# Side-chain chemistry of a minibinder against a Sel1 repeat protein

A largely helical protein surface that mixes hydrophobic, aromatic and charged groups poses a problem of chemical matching. A binder must cover nonpolar surface without crowding it, and find partners for the polar groups it takes away from water. Our example is a Sel1 repeat family protein from Ligilactobacillus apodemi, possibly just one domain of it, facing an 83-residue minibinder.

Target sequence: MFEDNLKLTTADFNAMNALDADYLLDKGANFYNLGEYGQAVEYYRLAAMLGNVQAIANLGYCYLYGRQIKANLDLALAYFKVAAQKENIDAAYKLGDIYGSTKWGIQDDELSNYYYRQAVNFILGKDSEKAELLVWHHELQEYPSLCFALGRQKSKNGKMLTNCSS

Starting binder: LYNEIWARLFQKIVTIMANFPEYTEEHLEFLEENAEEIIEQAAKEAGPELSEEQEAEVASARKMIGLLLGMLKKKVKKQEAEQ

Backbone model:
């Protein structure tokens, strides 16, 4: 029996009419965190169509891992690449992971480094002076593989920024 | 069936998003035409006859795609009025 996972509330319709993609993204993320992946995907589609870049990246995750939809690496890559082109940190980071791993059958260390550097550049570009401090305390812990990528870059200048050497 | 229709439509959507900062009226007309073609082709590939559940999937996809395209047309009209 087919059941529509998208049961729009009055608040959902109000957000759609207001073109409030952030509301829809947040609702999708809440369902995702609860393991309600069918509903998460539906809300991510709504947010992504309204232009929310993080929702595009989140759909990429859903296709990468097969979250209540059939896993599809080609779709996941397409979504991550568009999101990374629009400066999404999570998408660039995940592309670095995918190309750096043997798990997906498309390992390419040069592409991995390219996308990790892209993610680092997006972080630094948001607030370059404060971002260096925040990267040491917050964003590096959110992205363990960026610590490694930062270590590679700083190893050419010195090993001063990697806190993942432990 | 439902998710396959969306996957094919979204391939068109992300291609537009990769090459343009915002939707145009031409993009929305393209998506409308392709959405119906995608639905028809996906339904044909599902089998010569659709089950009641598959027919409900098609109806749901068509309804939701129509709603979203209506939202996008509103967005494009709002932009045009601001020029």
């Amino acid at each position: 029996m087919f059941e529509d996972n998208l049961k729009l509330t009055t608040a959902d319709f109000n957000a759609m009419n207001a073109l409030d993609a952030d509301y829809l993204l947040d609702k999708g993320a809440n369902f995702y965190n609860l393991g309600e992946y069918g509903q998460a995907v539906e809300y991510y589609r709504l947010a992504a169509m309204l232009g929310n870049v993080q929702a595009i990246a989140n759909l990429g995750y859903c296709y990468l891992y097969g979250r209540q939809i059939k896993a599809n690496l080609d779709l996941a890559l397409a979504y991550f690449k568009v999101a990374a082109q629009k400066e999404n940190i999570d998408a660039a980071y995940k592309l670095g992971d995918i190309y750096g791993s043997t798990k997906w059958g498309i390992q390419d260390d040069e592409l991995s480094n390219y996308y990790y550097r892209q993610a680092v550049n997006f972080i630094l570009g948001k607030d370059s002076e404060k971002a260096e401090l925040l990267v040491w305390h917050h964003e590096l812990q959110e992205y363990p593989s960026l610590c490694f990528a930062l270590g590679r870059q700083k190893s050419k200048n010195g090993k001063m920024l990697t806190n993942c050497s432990s | 069936l439902y998710n396959e229709i969306w996957a094919r439509l979204f391939q068109k959507i992300v291609t537009i998003m990769a090459n343009f900062p915002e939707y145009t009226e031409e993009h929305l007309e393209f998506l409308e035409e392709n959405a119906e073609e995608i639905i028809e082709q996906a339904a044909k590939e599902a089998g010569p006859e659709l089950s009641e559940e598959q027919e409900a999937e098609v109806a749901s996809a068509r309804k939701m795609i129509g709603l979203l395209l209506g939202m996008l047309k509103k967005k494009v009209k709002k932009q045009e009025a601001e020029q």

All structures and outcomes here come from a structure prediction model, and none has been tested experimentally. The binder meets the target mainly through its first and third helices. Each mutant is compared with the parent sequence, meaning the best design up to that point.

## L67I/V76I

Both mutations lie in the binder's third helix, where L67 rests against target F13 and M16, and V76 has no lasting contact with the target. The mutant is a better predicted binder and becomes the parent sequence.

I67 lies against target L8 and M16, while I76 stays out of contact. Binder K63 also gains a salt bridge to target D4. Isoleucine's branching may suit this hydrophobic patch, but neither mutation is tested alone, so the credit cannot be assigned.

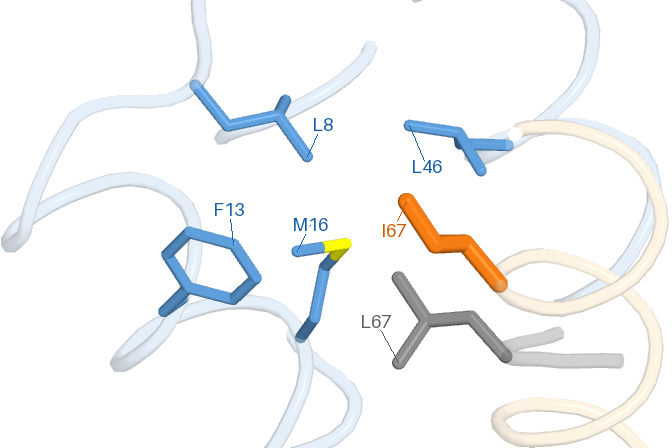
L67I near target L8, F13, M16 and L46, with the old side chain gray, the new one orange and target residues blue. The close-ups each come from a single predicted structure, whose polar contacts are dashed; a bond that most other predictions lack is treated as absent in the text.

## Y23K

Binder Y23 sits in a loop and leans on target M49. With lysine in its place, the design is a far poorer predicted binder, and the tyrosine stays.

K23 finds no stable partner on the target. A broad ring can cover a methionine side chain, and a flexible, charged lysine is probably a poor substitute.

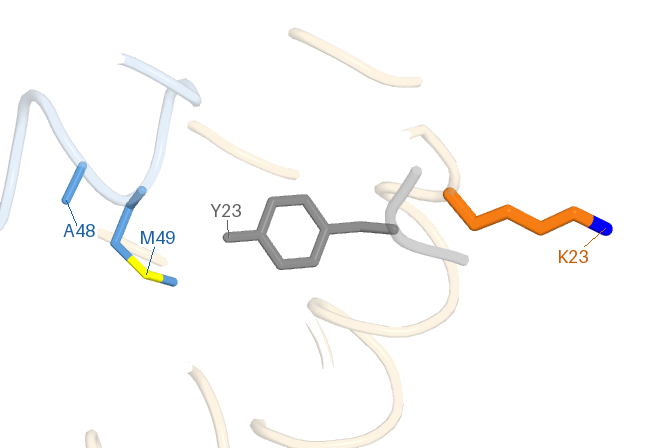
Y23K beside target A48 and M49.

## F10W

In the binder's first helix, F10 lies against target R45, A48 and Y79. The tryptophan mutant is inferior by the score and is dropped.

W10 keeps those contacts and reaches target L59, but binder Y23, E53 and K75 each lose an interaction. The larger ring may disturb the fit of the rest of the binder.

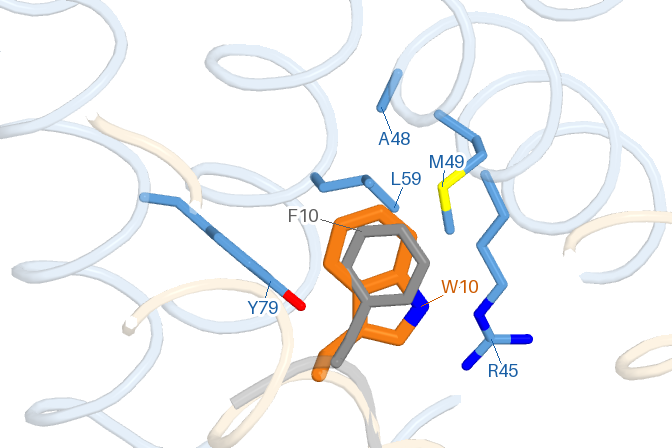
F10W among target R45, A48, M49, L59 and Y79.

## L68A

Binder L68, in the third helix, contacts target R45 and M49. Trimming it to alanine gives a better predicted binder, which becomes the parent sequence.

A68 touches only M49. Hydrogen bonds appear from binder N3 to target R45, from the backbone at binder M17 to target K86, and from binder Y23 to the target's M49 backbone, although the K63 salt bridge goes. A smaller side chain plausibly lets the surfaces settle together.

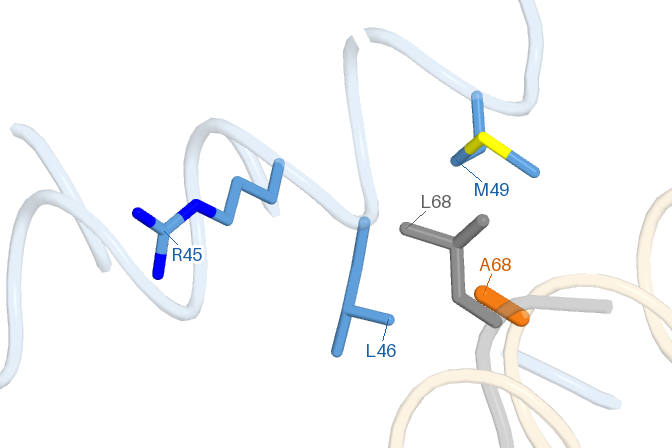
L68A next to target R45, L46 and M49.

## F20D

F20, in a binder loop, only grazes target K86. Aspartate leaves the score essentially unchanged, so the parent sequence stands.

D20 is equally marginal and forms no salt bridge with the lysine. Having an opposite charge nearby does not guarantee a pairing.

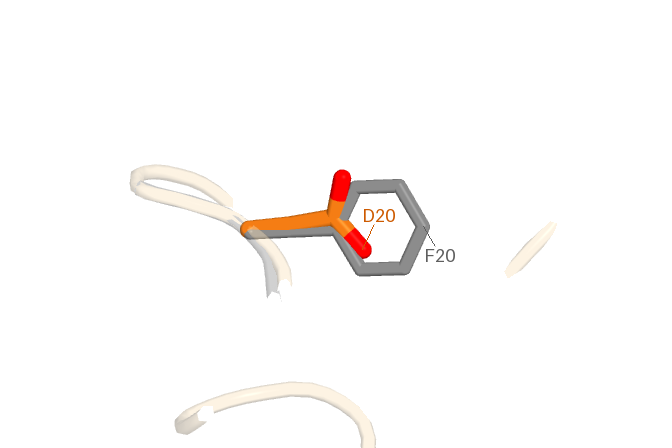
F20D, with no target residue near enough to be drawn.

## Y2F/A7F

In the first helix, binder Y2 contacts target F2 and E42 and hydrogen-bonds to the latter, while binder A7 just brushes target Y63 and L75. The double mutant is a poorer predicted binder and is set aside.

The phenylalanine at position 2 loses the tyrosine's contacts and only skims target L6. Binder F7 rests on target L75, and binder N3 loses its hold on target R45 and I69. Either the missing hydroxyl or the added bulk could be responsible.

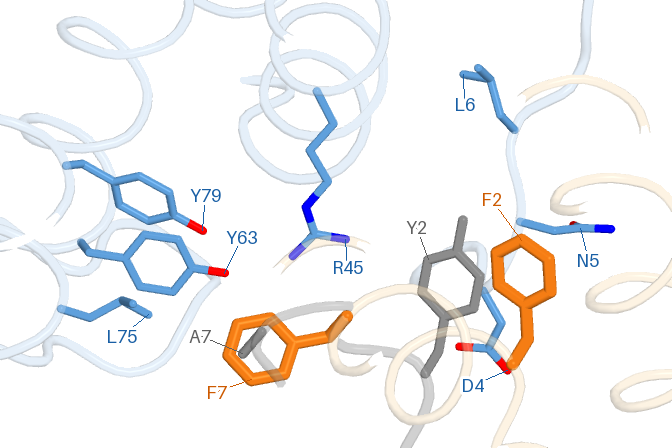
Y2F/A7F with target D4, N5, L6, R45, Y63, L75 and Y79.

## Y2E

Here binder Y2, the partner of target F2 and E42, changes alone. By the score this mutant is far inferior, and tyrosine is retained.

Binder E2 forms a salt bridge with target R45, but the binder shifts on the target and its N3 loses contact with R45 and I69. Glutamate has no ring to offer target F2 and would be repelled by E42. Both substitutions at this position are consistent with tyrosine anchoring the end of the helix.

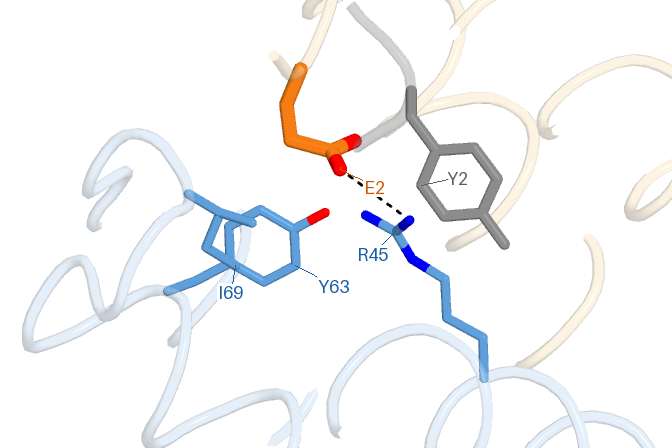
Y2E near target R45, Y63 and I69, with the old binder laid onto the new pose.

## E53A

Binder E53, in the third helix, touches target M1 and F2 and hydrogen-bonds to their backbone. The alanine mutant scores about the same and is not adopted.

A53 makes no persistent target contact. The lost bonds probably contribute little because a chain end tends to be mobile and well hydrated.

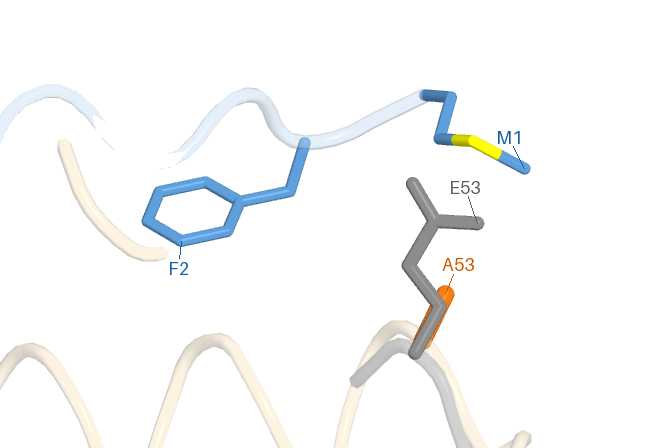
E53A beside target M1 and F2.

## M17D

In the first helix, binder M17 rests on target I56 and has a backbone hydrogen bond with target K86. Aspartate makes the design a poorer predicted binder, so methionine remains.

D17 hardly reaches target I56, V82 or K86. A short, charged side chain likely leaves this nonpolar patch uncovered, with no salt bridge to compensate.

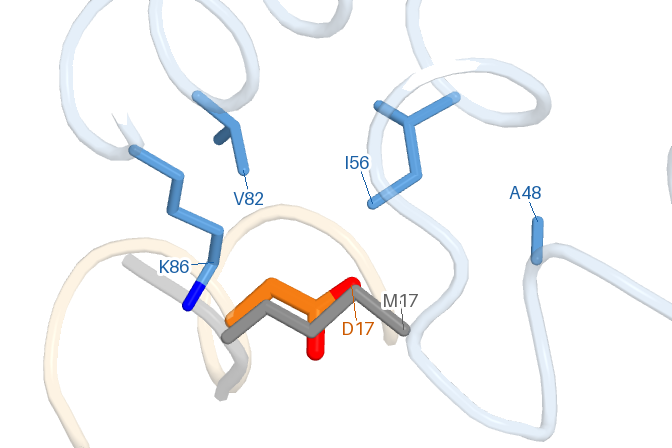
M17D near target A48, I56, V82 and K86.

## F10V

In the current parent sequence, binder F10 contacts target R45, A48, M49, L59 and Y79. Valine scores about level with it, and the parent sequence is kept.

V10 touches only Y79, while binder W6 and L9 pick up target M49. The phenyl ring appears dispensable, perhaps because its neighbors take over some of the packing.

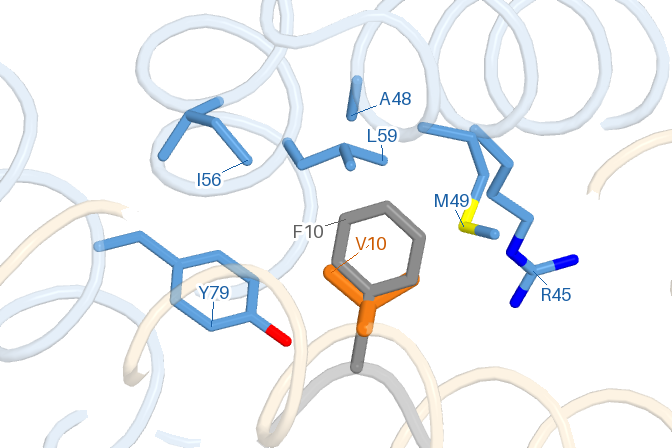
F10V among target R45, A48, M49, I56, L59 and Y79.

## S60R

Binder S60, in the third helix, sits against target F2. Arginine makes no clear difference to the score and is not carried forward.

R60 contacts target F2 and D4 and forms a salt bridge with E42. The cost of ordering and dehydrating a long side chain may cancel that gain.

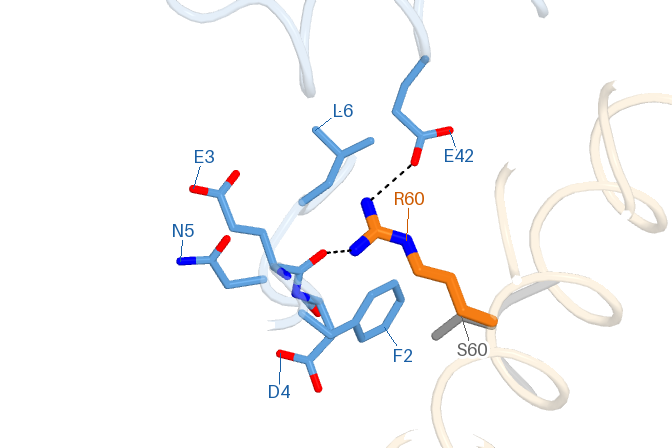
S60R with target F2, E3, D4, N5, L6 and E42.

## F10D

Aspartate now replaces binder F10 and its contacts with target R45, A48, M49, L59 and Y79. This mutant is superior by the score and becomes the parent sequence.

D10 forms a salt bridge with target R45, hydrogen-bonds to Y63 and Y79, and touches L75. An arginine and tyrosine hydroxyls are natural partners for a carboxylate. This suggests why extra bulk did not help and valine was tolerated: the pocket seems to reward polar pairing more than nonpolar filling.

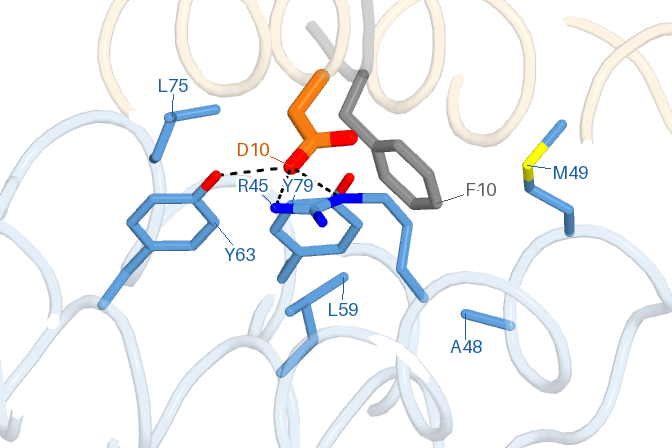
F10D among target R45, A48, M49, L59, Y63, L75 and Y79.

## L69Q

Binder L69, in the third helix, makes only glancing contact with target M49. With glutamine the score holds roughly steady, and the parent sequence stays.

Q69 has no regular target partner. Contacts elsewhere are both gained and lost, and the position itself seems peripheral.

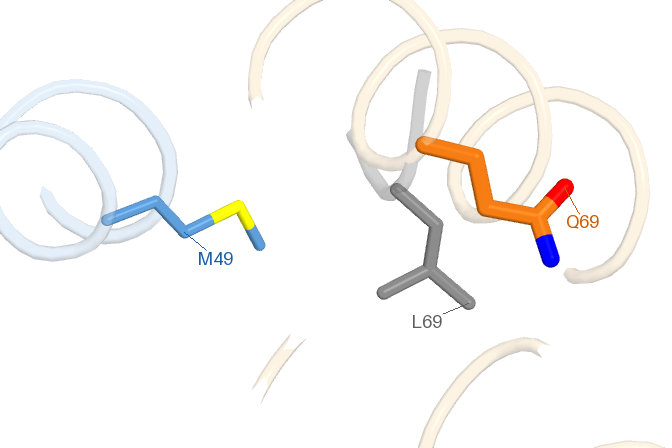
L69Q near target M49.

## D10E

Binder D10 pairs with target R45, hydrogen-bonds to Y63 and Y79, and touches L75. Lengthening it to glutamate gives a comparable predicted binder, so aspartate is kept.

E10 reproduces all these interactions. The carboxylate apparently matters more than the exact length of its stalk.

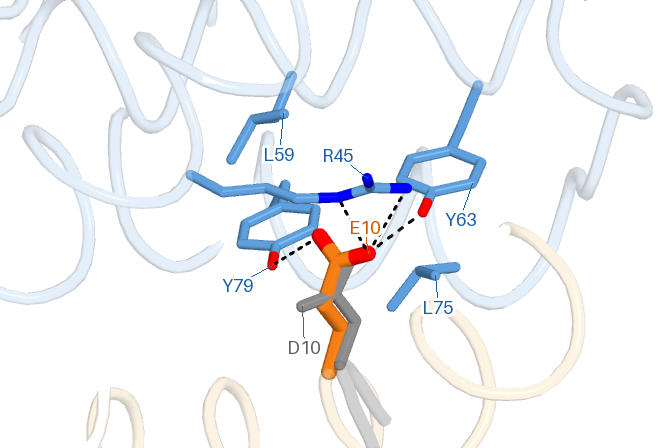
D10E among target R45, L59, Y63, L75 and Y79.

## N3L

Binder N3, in the first helix, rests on target I69. The leucine mutant is neither superior nor inferior by the score and is not adopted.

L3 touches the same isoleucine. With no new partner, its extra hydrophobicity seems to add little.

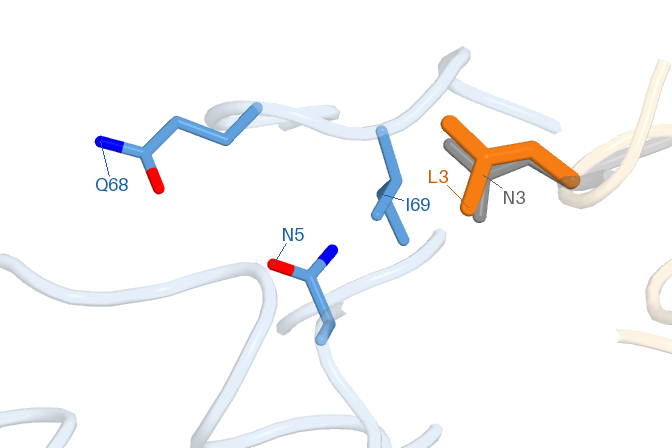
N3L beside target N5, Q68 and I69.

## The resulting design

The best design carries F10D/L67I/L68A/V76I. It is a far better predicted binder than the starting sequence, and its interface is modelled with confidence.

Final binder: LYNEIWARLDQKIVTIMANFPEYTEEHLEFLEENAEEIIEQAAKEAGPELSEEQEAEVASARKMIGIALGMLKKKIKKQEAEQ

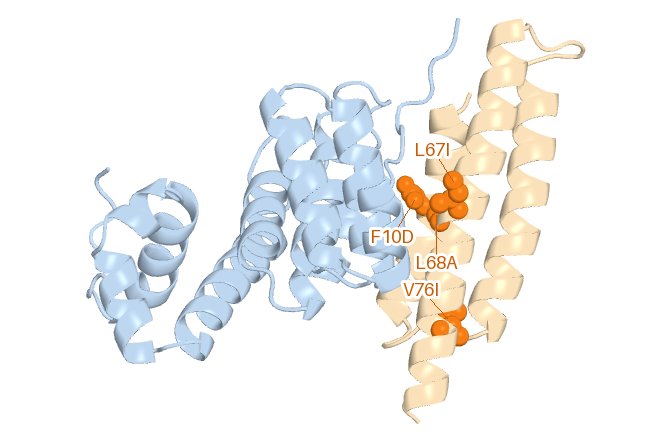
The final complex, with the target pale blue, the binder pale orange and side chains that differ from the start as orange spheres.

## What this target wants

The predictions favor a carboxylate at binder position 10, either aspartate or glutamate, facing target R45, Y63 and Y79. They also favor tyrosine at position 2 against target F2 and E42, tyrosine at 23 beside target M49, and a nonpolar side chain such as methionine at 17 against target I56. In the third helix, alanine is preferred to leucine at 68. Isoleucine at 67 covers target L8, F13 and M16, though its benefit is not separated from that of V76I. Binder M71, L72 and K75 extend the modelled interface over target L46, M49, L50 and L19, but remain untested.

The substitutions tried at binder positions 3, 20, 53, 60 and 69 make little difference. The predictions argue against tryptophan at 10, the Y2F/A7F pair, aspartate at 17 and, most strongly, glutamate at 2 or lysine at 23. Charge is favored where several target groups can receive it, and a new salt bridge alone is no assurance of improvement.